Researcher: The target is peptidase M20 from unclassified candidate division NC10, possibly a single domain of it: MSRESYMTLLRTADPRIAELLDQGFEFVTNAFRSGQAPRGVPARDCDQMAARLRREGWEVELAPAYDERGKALPQMASLWRRPSA

The starting design is a 78-residue minibinder: MSEEIRSLMREYVEAVKRFMRDASARTMRAIASAAAALNAAVRNAGISREELEKLFYQERDGIFVFDPEAVERLLDEN

The predicted pose of the binder on its target:
């Protein structure tokens, strides 16, 4: 599905995501929460990714994650960023 | 990088895409299975974890972990 369609779905699915979009945050990715990735998945968790983005000067927020059908993904978080003022 | 590893990376990316289209225990197990096969092949080839991370996470600004499109672009560039 397109990025625009996915953002519309997320805004509808989650009031915190709607707030983040209204505040000018951009979607970065979905990432596993700490300790939730299947064994051997070669990925940083959402906290590690947020820390790196903040170190690079971004304002970063985490929100619930959803698949492309709007189903909640409790093992993941969505990452959102905007330039720091 | 061997053709086997490139093929396993594509399978991993496809498993992630399928999970994002329809998250379930089955599609999550598919991610885990693809990751296990890729890790086994990487380990046998002596490719470092750092090298594998660069392929998945892009060293460039703003794209880090689960960006299947970035990984596909990297694989298509050879």
């Amino acid at each position: 599905m397109s990025r625009e369609s996915y953002m519309t779905l997320l805004r509808t699915a989650d009031p915190r995501i709607a707030e983040l979009l209204d505040q000018g945050f951009e979607f970065v990715t979905n990432a596993f929460r700490s300790g939730q990735a299947p064994r051997g998945v070669p990925a940083r968790d959402c906290d590690q990714m947020a820390a790196r983005l903040r170190r690079e000067g971004w304002e970063v927020e985490l929100a619930p994650a959803y698949d492309e059908r709007g189903k909640a993904l409790p093992q993941m978080a969505s990452l959102w960023r905007r330039p720091s003022a | 990088m061997s053709e086997e590893i490139r093929s396993l990376m594509r399978e991993y990316v496809e498993a992630v895409k399928r999970f994002m289209r329809d998250a379930s225990a089955r599609t999550m197990r598919a991610i885990a299975s693809a990751a296990a096969a890729l890790n086994a092949a990487v380990r046998n080839a002596g490719i470092s974890r750092e090298e594998l991370e660069k392929l998945f996470y892009q060293e460039r600004d703003g794209i880090f972990v689960f960006d299947p499109e970035a990984v596909e672009r990297l694989l298509d560039e050879n």

Where do they meet?

Modeller: Mostly along two target loops. The end of the binder's first helix and the loop after it meet the largely charged stretch from Asp67 to Gln75. Its second and third helices meet the stretch from Pro38 to Arg44, near the target's Phe32. All structures and binding outcomes here come from evaluating computed interfaces, not from measurement.

Researcher: How would binding shift if the binder took on R21S?

Modeller: It would likely weaken. The binder's Arg21, in helix 1, only grazes the target's Asp67, Glu68 and Arg69. Serine gains a hydrogen bond to Glu68, so the contacts don't explain the loss.

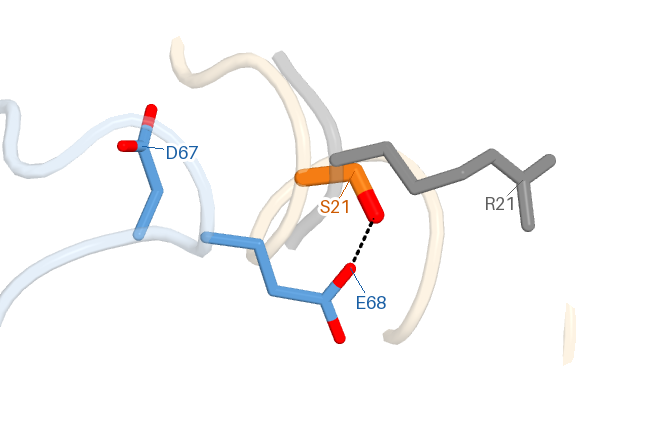
R21S beside the target's Asp67 and Glu68, with the old side chain gray, the new one orange and target residues blue. Dashes in these pictures mark polar contacts in a single prediction; only those that persist from model to model count as bonds in the text.

Researcher: Might the M20H variant be expected to bind more poorly?

Modeller: Yes, poorer binding is expected. In helix 1, the binder's Met20 rests against the target's Leu73 and shares a backbone hydrogen bond with its Glu68. Histidine yields no reliable pose; its polar ring may fit less well than a flexible, nonpolar chain.

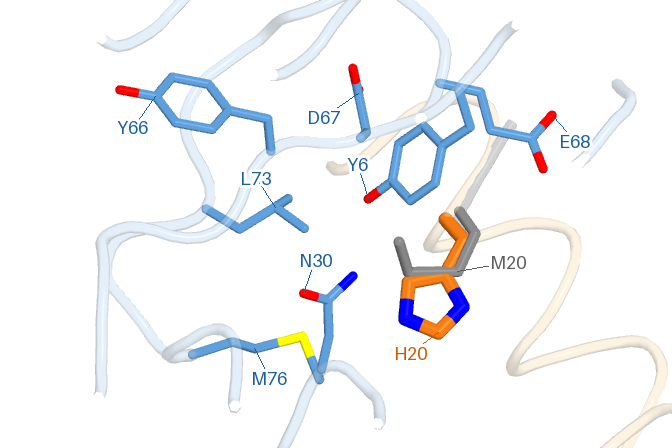
M20H among target residues including Glu68, Leu73 and Met76.

Researcher: Would M28Q compromise the binder's hold?

Modeller: Yes, probably. From helix 2, Met28 nestles against the target's Phe32, Pro38 and Gln75, whereas glutamine just brushes Gln75. The binder shifts, its Met20 leaving the target's Leu73 and its Asn39 losing a hydrogen bond to the target's Gly40 backbone. This patch seems to prefer a nonpolar partner.

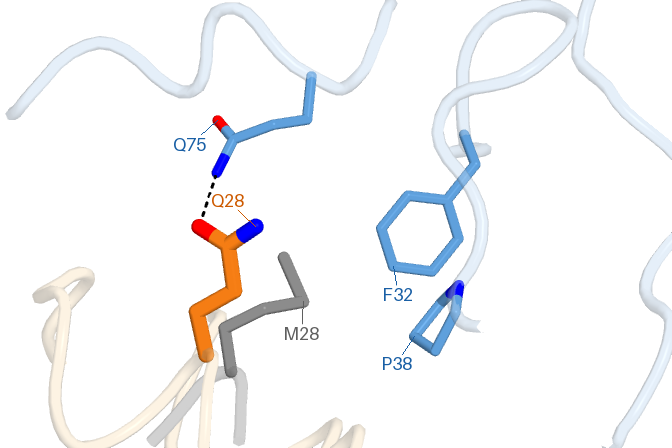
M28Q with the target's Phe32, Pro38 and Gln75.

Researcher: True or false: with R21H, the binder no longer binds as well as the starting design.

Modeller: False; predicted binding is about equal. Like arginine, histidine skims the target's Asp67, Glu68 and Arg69, so arginine itself seems unnecessary. The binder's Asn39 and Arg49 gain packing against the target's Gly40 and Pro42, respectively, without evident benefit. Arg21 stays.

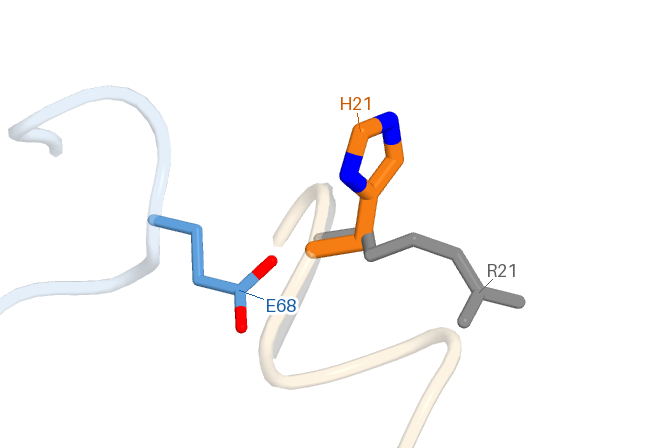
R21H beside the target's Glu68.

Researcher: What would M20K do to binding?

Modeller: It would likely weaken it greatly. Where methionine lay against the target's Leu73, lysine leaves the binder without a dependable placement. As with histidine, a polar group probably suits this spot poorly, and burying a full charge would cost more.

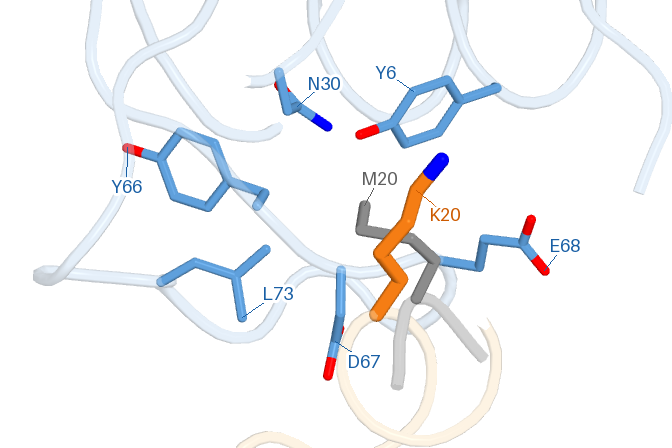
M20K among target residues including Asp67, Glu68 and Leu73.

Researcher: Should we expect poorer binding from A32L?

Modeller: Yes, that is the prediction. Both side chains reach the target's Pro38 from helix 2, and the binder's Met20 even gains contact with the target's Met76. The contacts leave this decline unexplained.

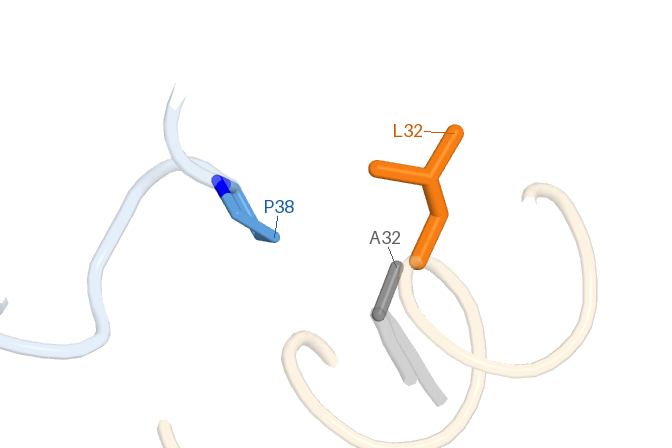
A32L next to the target's Pro38.

Researcher: Is A23D likely to loosen the hold?

Modeller: Yes, a severe loosening is predicted. The binder's Ala23, in the loop after helix 1, tucks against the target's Asp67 and Leu73, and its backbone hydrogen-bonds to Asp67 and Lys71. Aspartate gives no trustworthy pose, plausibly because it adds bulk and negative charge beside Asp67.

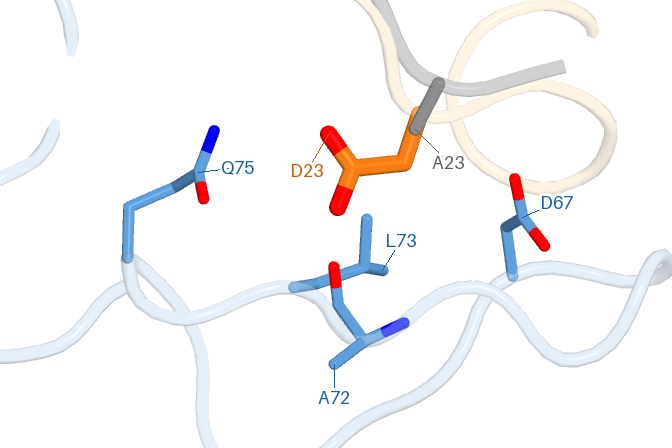
A23D laid onto the earlier pose, with the target's Asp67, Ala72, Leu73 and Gln75.

Researcher: True or false: A23P binds less well than the starting design.

Modeller: True, as modelled, and its placement is uncertain. Proline lacks an amide hydrogen and restricts the backbone, which could disturb alanine's hydrogen bonds to the target's Asp67 and Lys71.

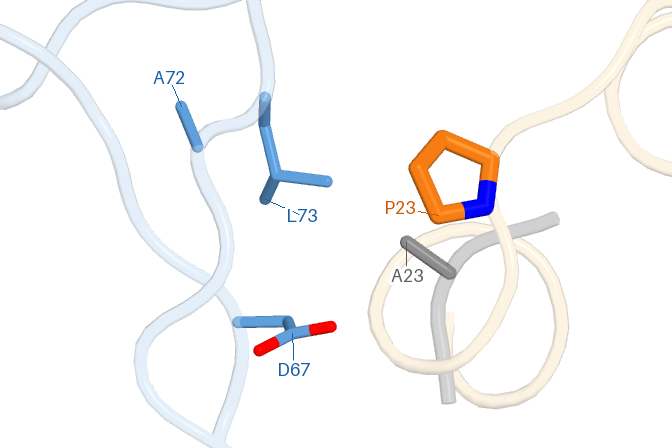
A23P near the target's Asp67, Ala72 and Leu73.

Researcher: How would binding respond to F19Y?

Modeller: It would probably weaken. The binder's Phe19, in helix 1, leans on the target's Leu73. Tyrosine keeps that contact, reaches the target's Met76 and hydrogen-bonds to its Gln75. Those gains don't account for the result, though stripping water from the hydroxyl may cost more than they repay.

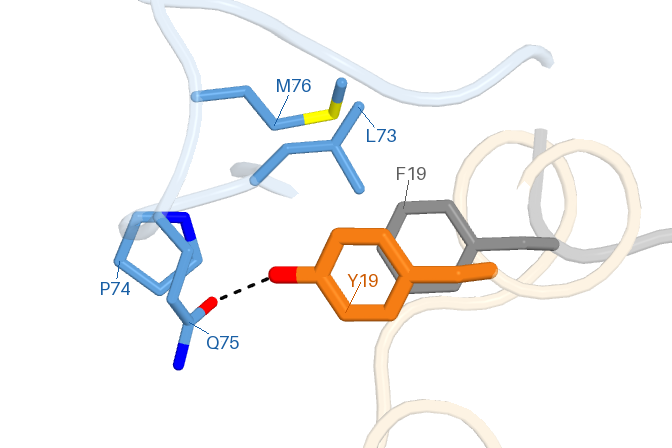
F19Y with the target's Leu73, Pro74, Gln75 and Met76.

Researcher: Might A23L bind more poorly?

Modeller: Yes, far poorer binding is expected. Alanine's fit against the target's Asp67 and Leu73 gives way to no settled pose. Since aspartate, proline and leucine all fare worse, the position probably has room only for something small.

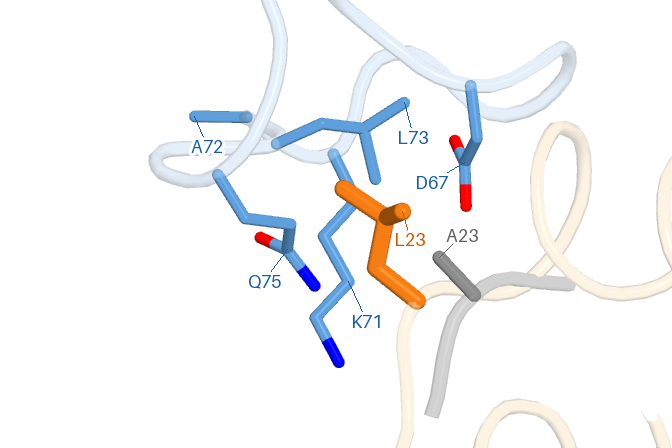
A23L laid onto the earlier pose, with target residues including Asp67, Lys71 and Leu73.

Researcher: Would V16W compromise the hold?

Modeller: Unlikely; the hold should tighten greatly. Val16, in binder helix 1, makes no consistent target contact, while tryptophan reaches the target's Phe32 and Met76. Its broad ring plausibly covers nonpolar surface beyond valine's reach. The pose also shifts: the binder's Met20 packs against the target's Glu68, its Asp22 forms a salt bridge with the target's Lys71, and its Asp61 meets the target's Arg81. This becomes the best design so far, and V16W is carried forward.

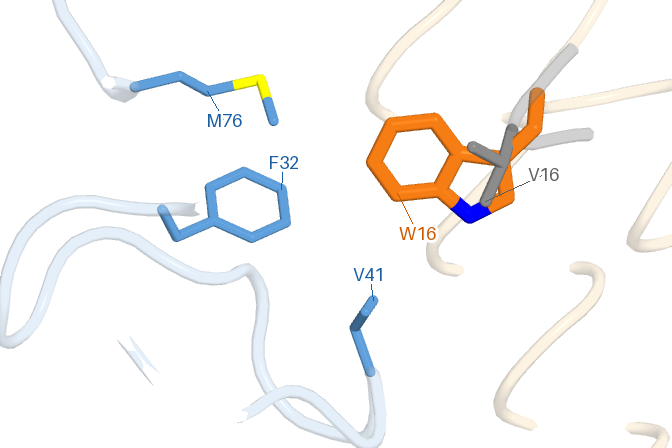
V16W with the target's Phe32, Val41 and Met76.

Researcher: True or false: adding R6K leaves binding below that of the best design so far.

Modeller: False; it should bind about as well. Neither side chain steadily touches the target from this early position in helix 1. Arg6 stays.

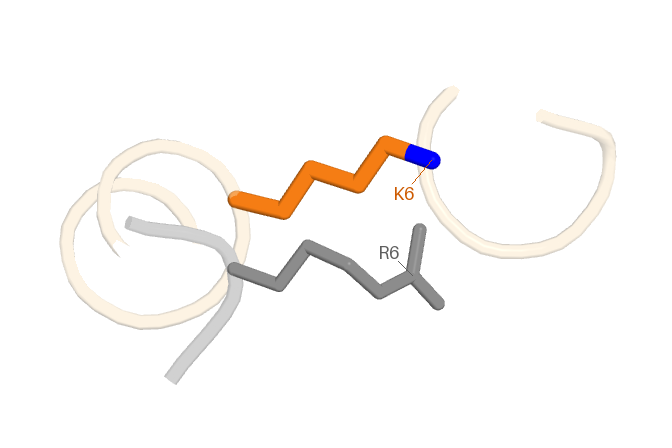
R6K, with no target residue close enough to draw.

Researcher: How would binding shift with N44R?

Modeller: It would probably not shift. Neither asparagine nor arginine makes a lasting target contact from this spot in helix 2, and the substitution isn't kept.

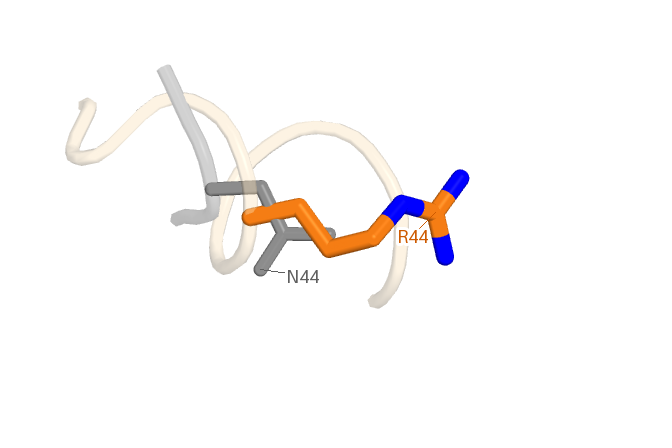
N44R, with no target residue within drawing range.

Researcher: Might the D22L variant be a poorer binder?

Modeller: Yes, it is predicted to be much poorer. The binder's loop residue Asp22 lies against the target's Arg69 and forms salt bridges with it and Lys71, despite the target's like-charged Asp67 nearby. Leucine produces no reliable pose. A bulky, greasy side chain may be ill suited to these charged surroundings.

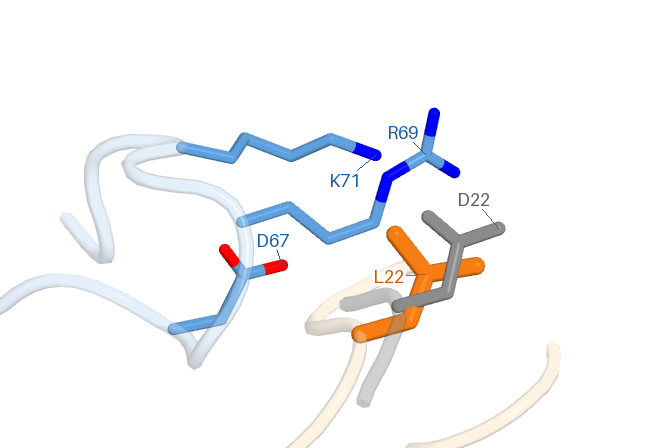
D22L laid onto the earlier pose, with the target's Asp67, Arg69 and Lys71.

Researcher: Would F56L undermine the binder's grip?

Modeller: Unlikely; the grip would probably tighten. Phe56, in binder helix 3, presses on the target's Pro42, which leucine only grazes. Reduced contact doesn't explain the gain, although a smaller side chain might let its neighbours settle more comfortably. The best design so far is now V16W+F56L.

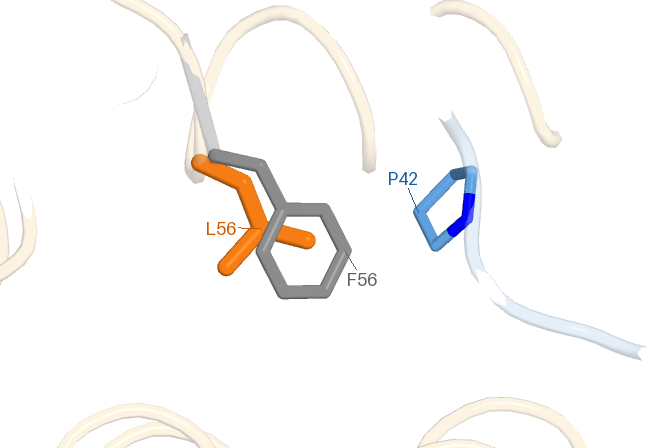
F56L beside the target's Pro42.

Researcher: True or false: with Y57I added, the binder falls short of that design.

Modeller: True, it is predicted to bind less well. The binder's loop residue Tyr57 now lies against the target's Pro42 and hydrogen-bonds to its backbone. Isoleucine has no hydroxyl and hardly reaches Pro42, a likely cause of the decline. The binder's Tyr12 picks up contact with that proline, but its Asp61 loses contact with the target's Trp58.

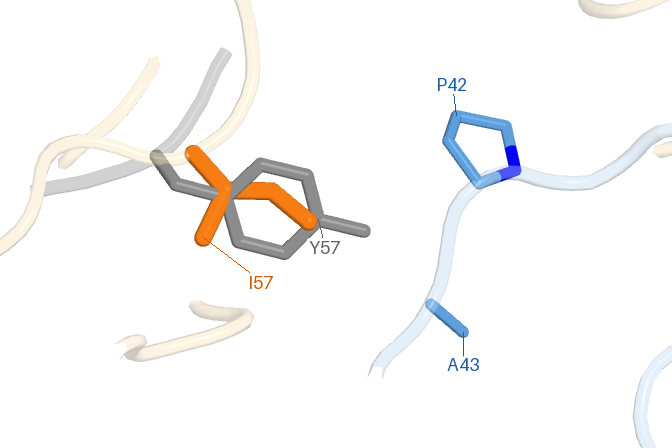
Y57I with the target's Pro42 and Ala43.

Researcher: What happens to binding with D22A?

Modeller: It probably stays about the same. Alanine still touches the target's Arg69, giving up both the salt bridge to Lys71 and the like-charge encounter with Asp67, which may offset each other. That suggests leucine's trouble here was its bulk or greasiness more than the missing charge. Asp22 is retained.

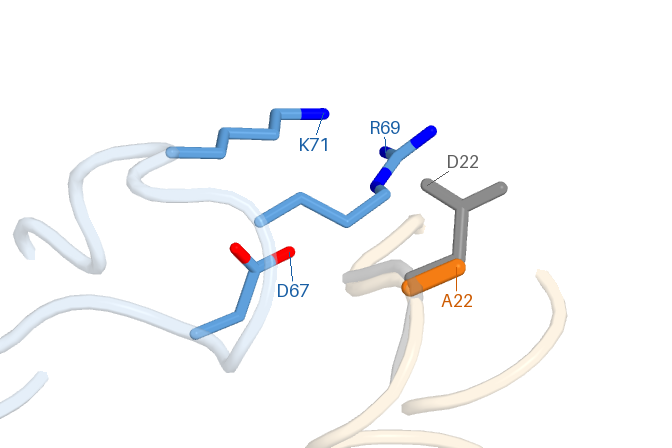
D22A with the target's Asp67, Arg69 and Lys71.

Researcher: Is A35E expected to bind more poorly?

Modeller: Yes, far more poorly in the prediction. The binder's Ala35, in helix 2, sits against the target's Val41, and glutamate leaves no convincing pose. It probably forces a long, charged side chain into a close nonpolar contact.

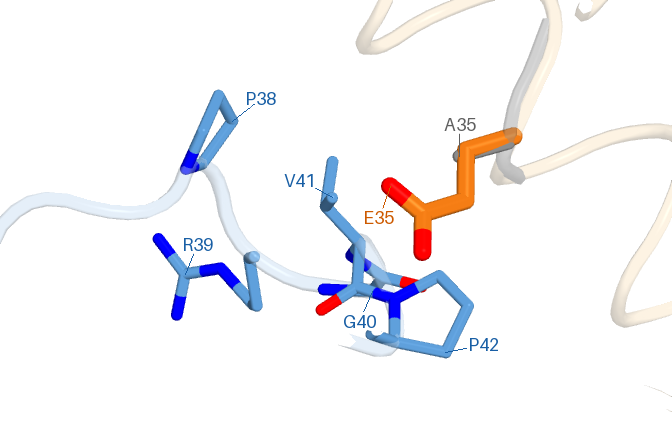
A35E laid onto the earlier pose, with the target's Pro38 through Pro42.

Researcher: Would E53I compromise the hold?

Modeller: Unlikely; the hold probably stays the same. Glu53, in binder helix 3, only brushes the target's Pro42, and isoleucine lightly touches both Pro42 and Arg44. The position seems peripheral, and Glu53 stays.

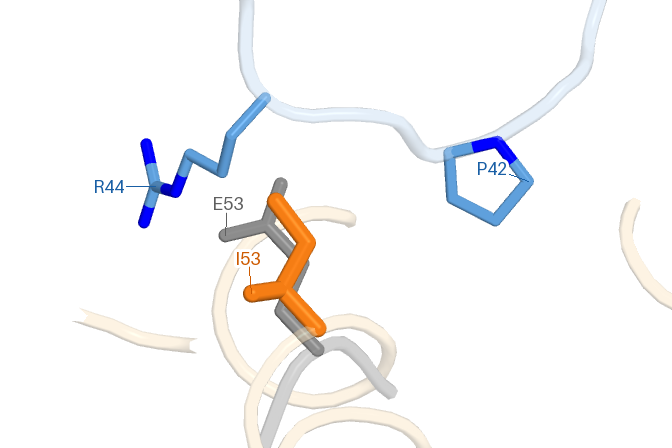
E53I near the target's Pro42 and Arg44.

Researcher: Which variant ranks best overall?

Modeller: V16W+F56L, which has a confidently modelled interface and is predicted to bind far better than the start: MSEEIRSLMREYVEAWKRFMRDASARTMRAIASAAAALNAAVRNAGISREELEKLLYQERDGIFVFDPEAVERLLDEN

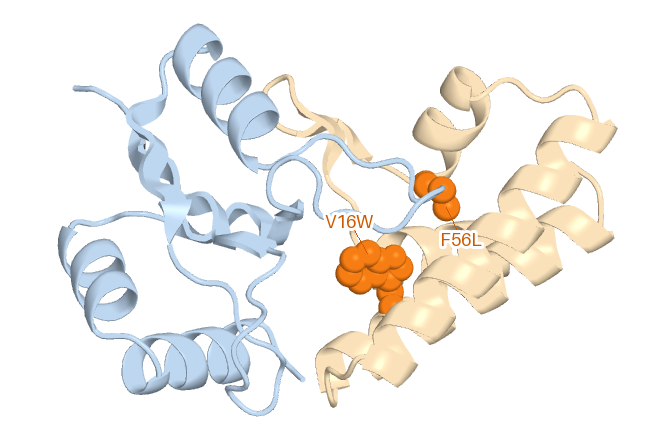
The final complex, with the target pale blue, the binder pale orange and the binder's Trp16 and Leu56 side chains as orange spheres.

Researcher: What does this target want from a binder?

Modeller: The predictions favor a nonpolar center: binder Trp16 against the target's Phe32 and Met76, Phe19 and Met20 against its Leu73, and Met28 against its Phe32 and Pro38. They favor small alanines at binder positions 23, 32 and 35, where the target's loops come close. Near the target's Pro42, they prefer leucine to phenylalanine at binder position 56, and a hydrogen-bonding tyrosine at 57.

The binder's Asp61 also pairs with the target's Arg81, and its Ile63 lies against the target's Met49, Arg52 and Leu53, though no variant tests either. Binder positions 6, 44 and 53 tolerate the substitutions tried, 21 accepts histidine, and 22 accepts alanine.

The predictions argue against polar or charged replacements for the two interface methionines, larger residues at the three alanines, tyrosine at 19, serine at 21 and leucine at 22. An added contact or hydrogen bond alone does not ensure better predicted binding.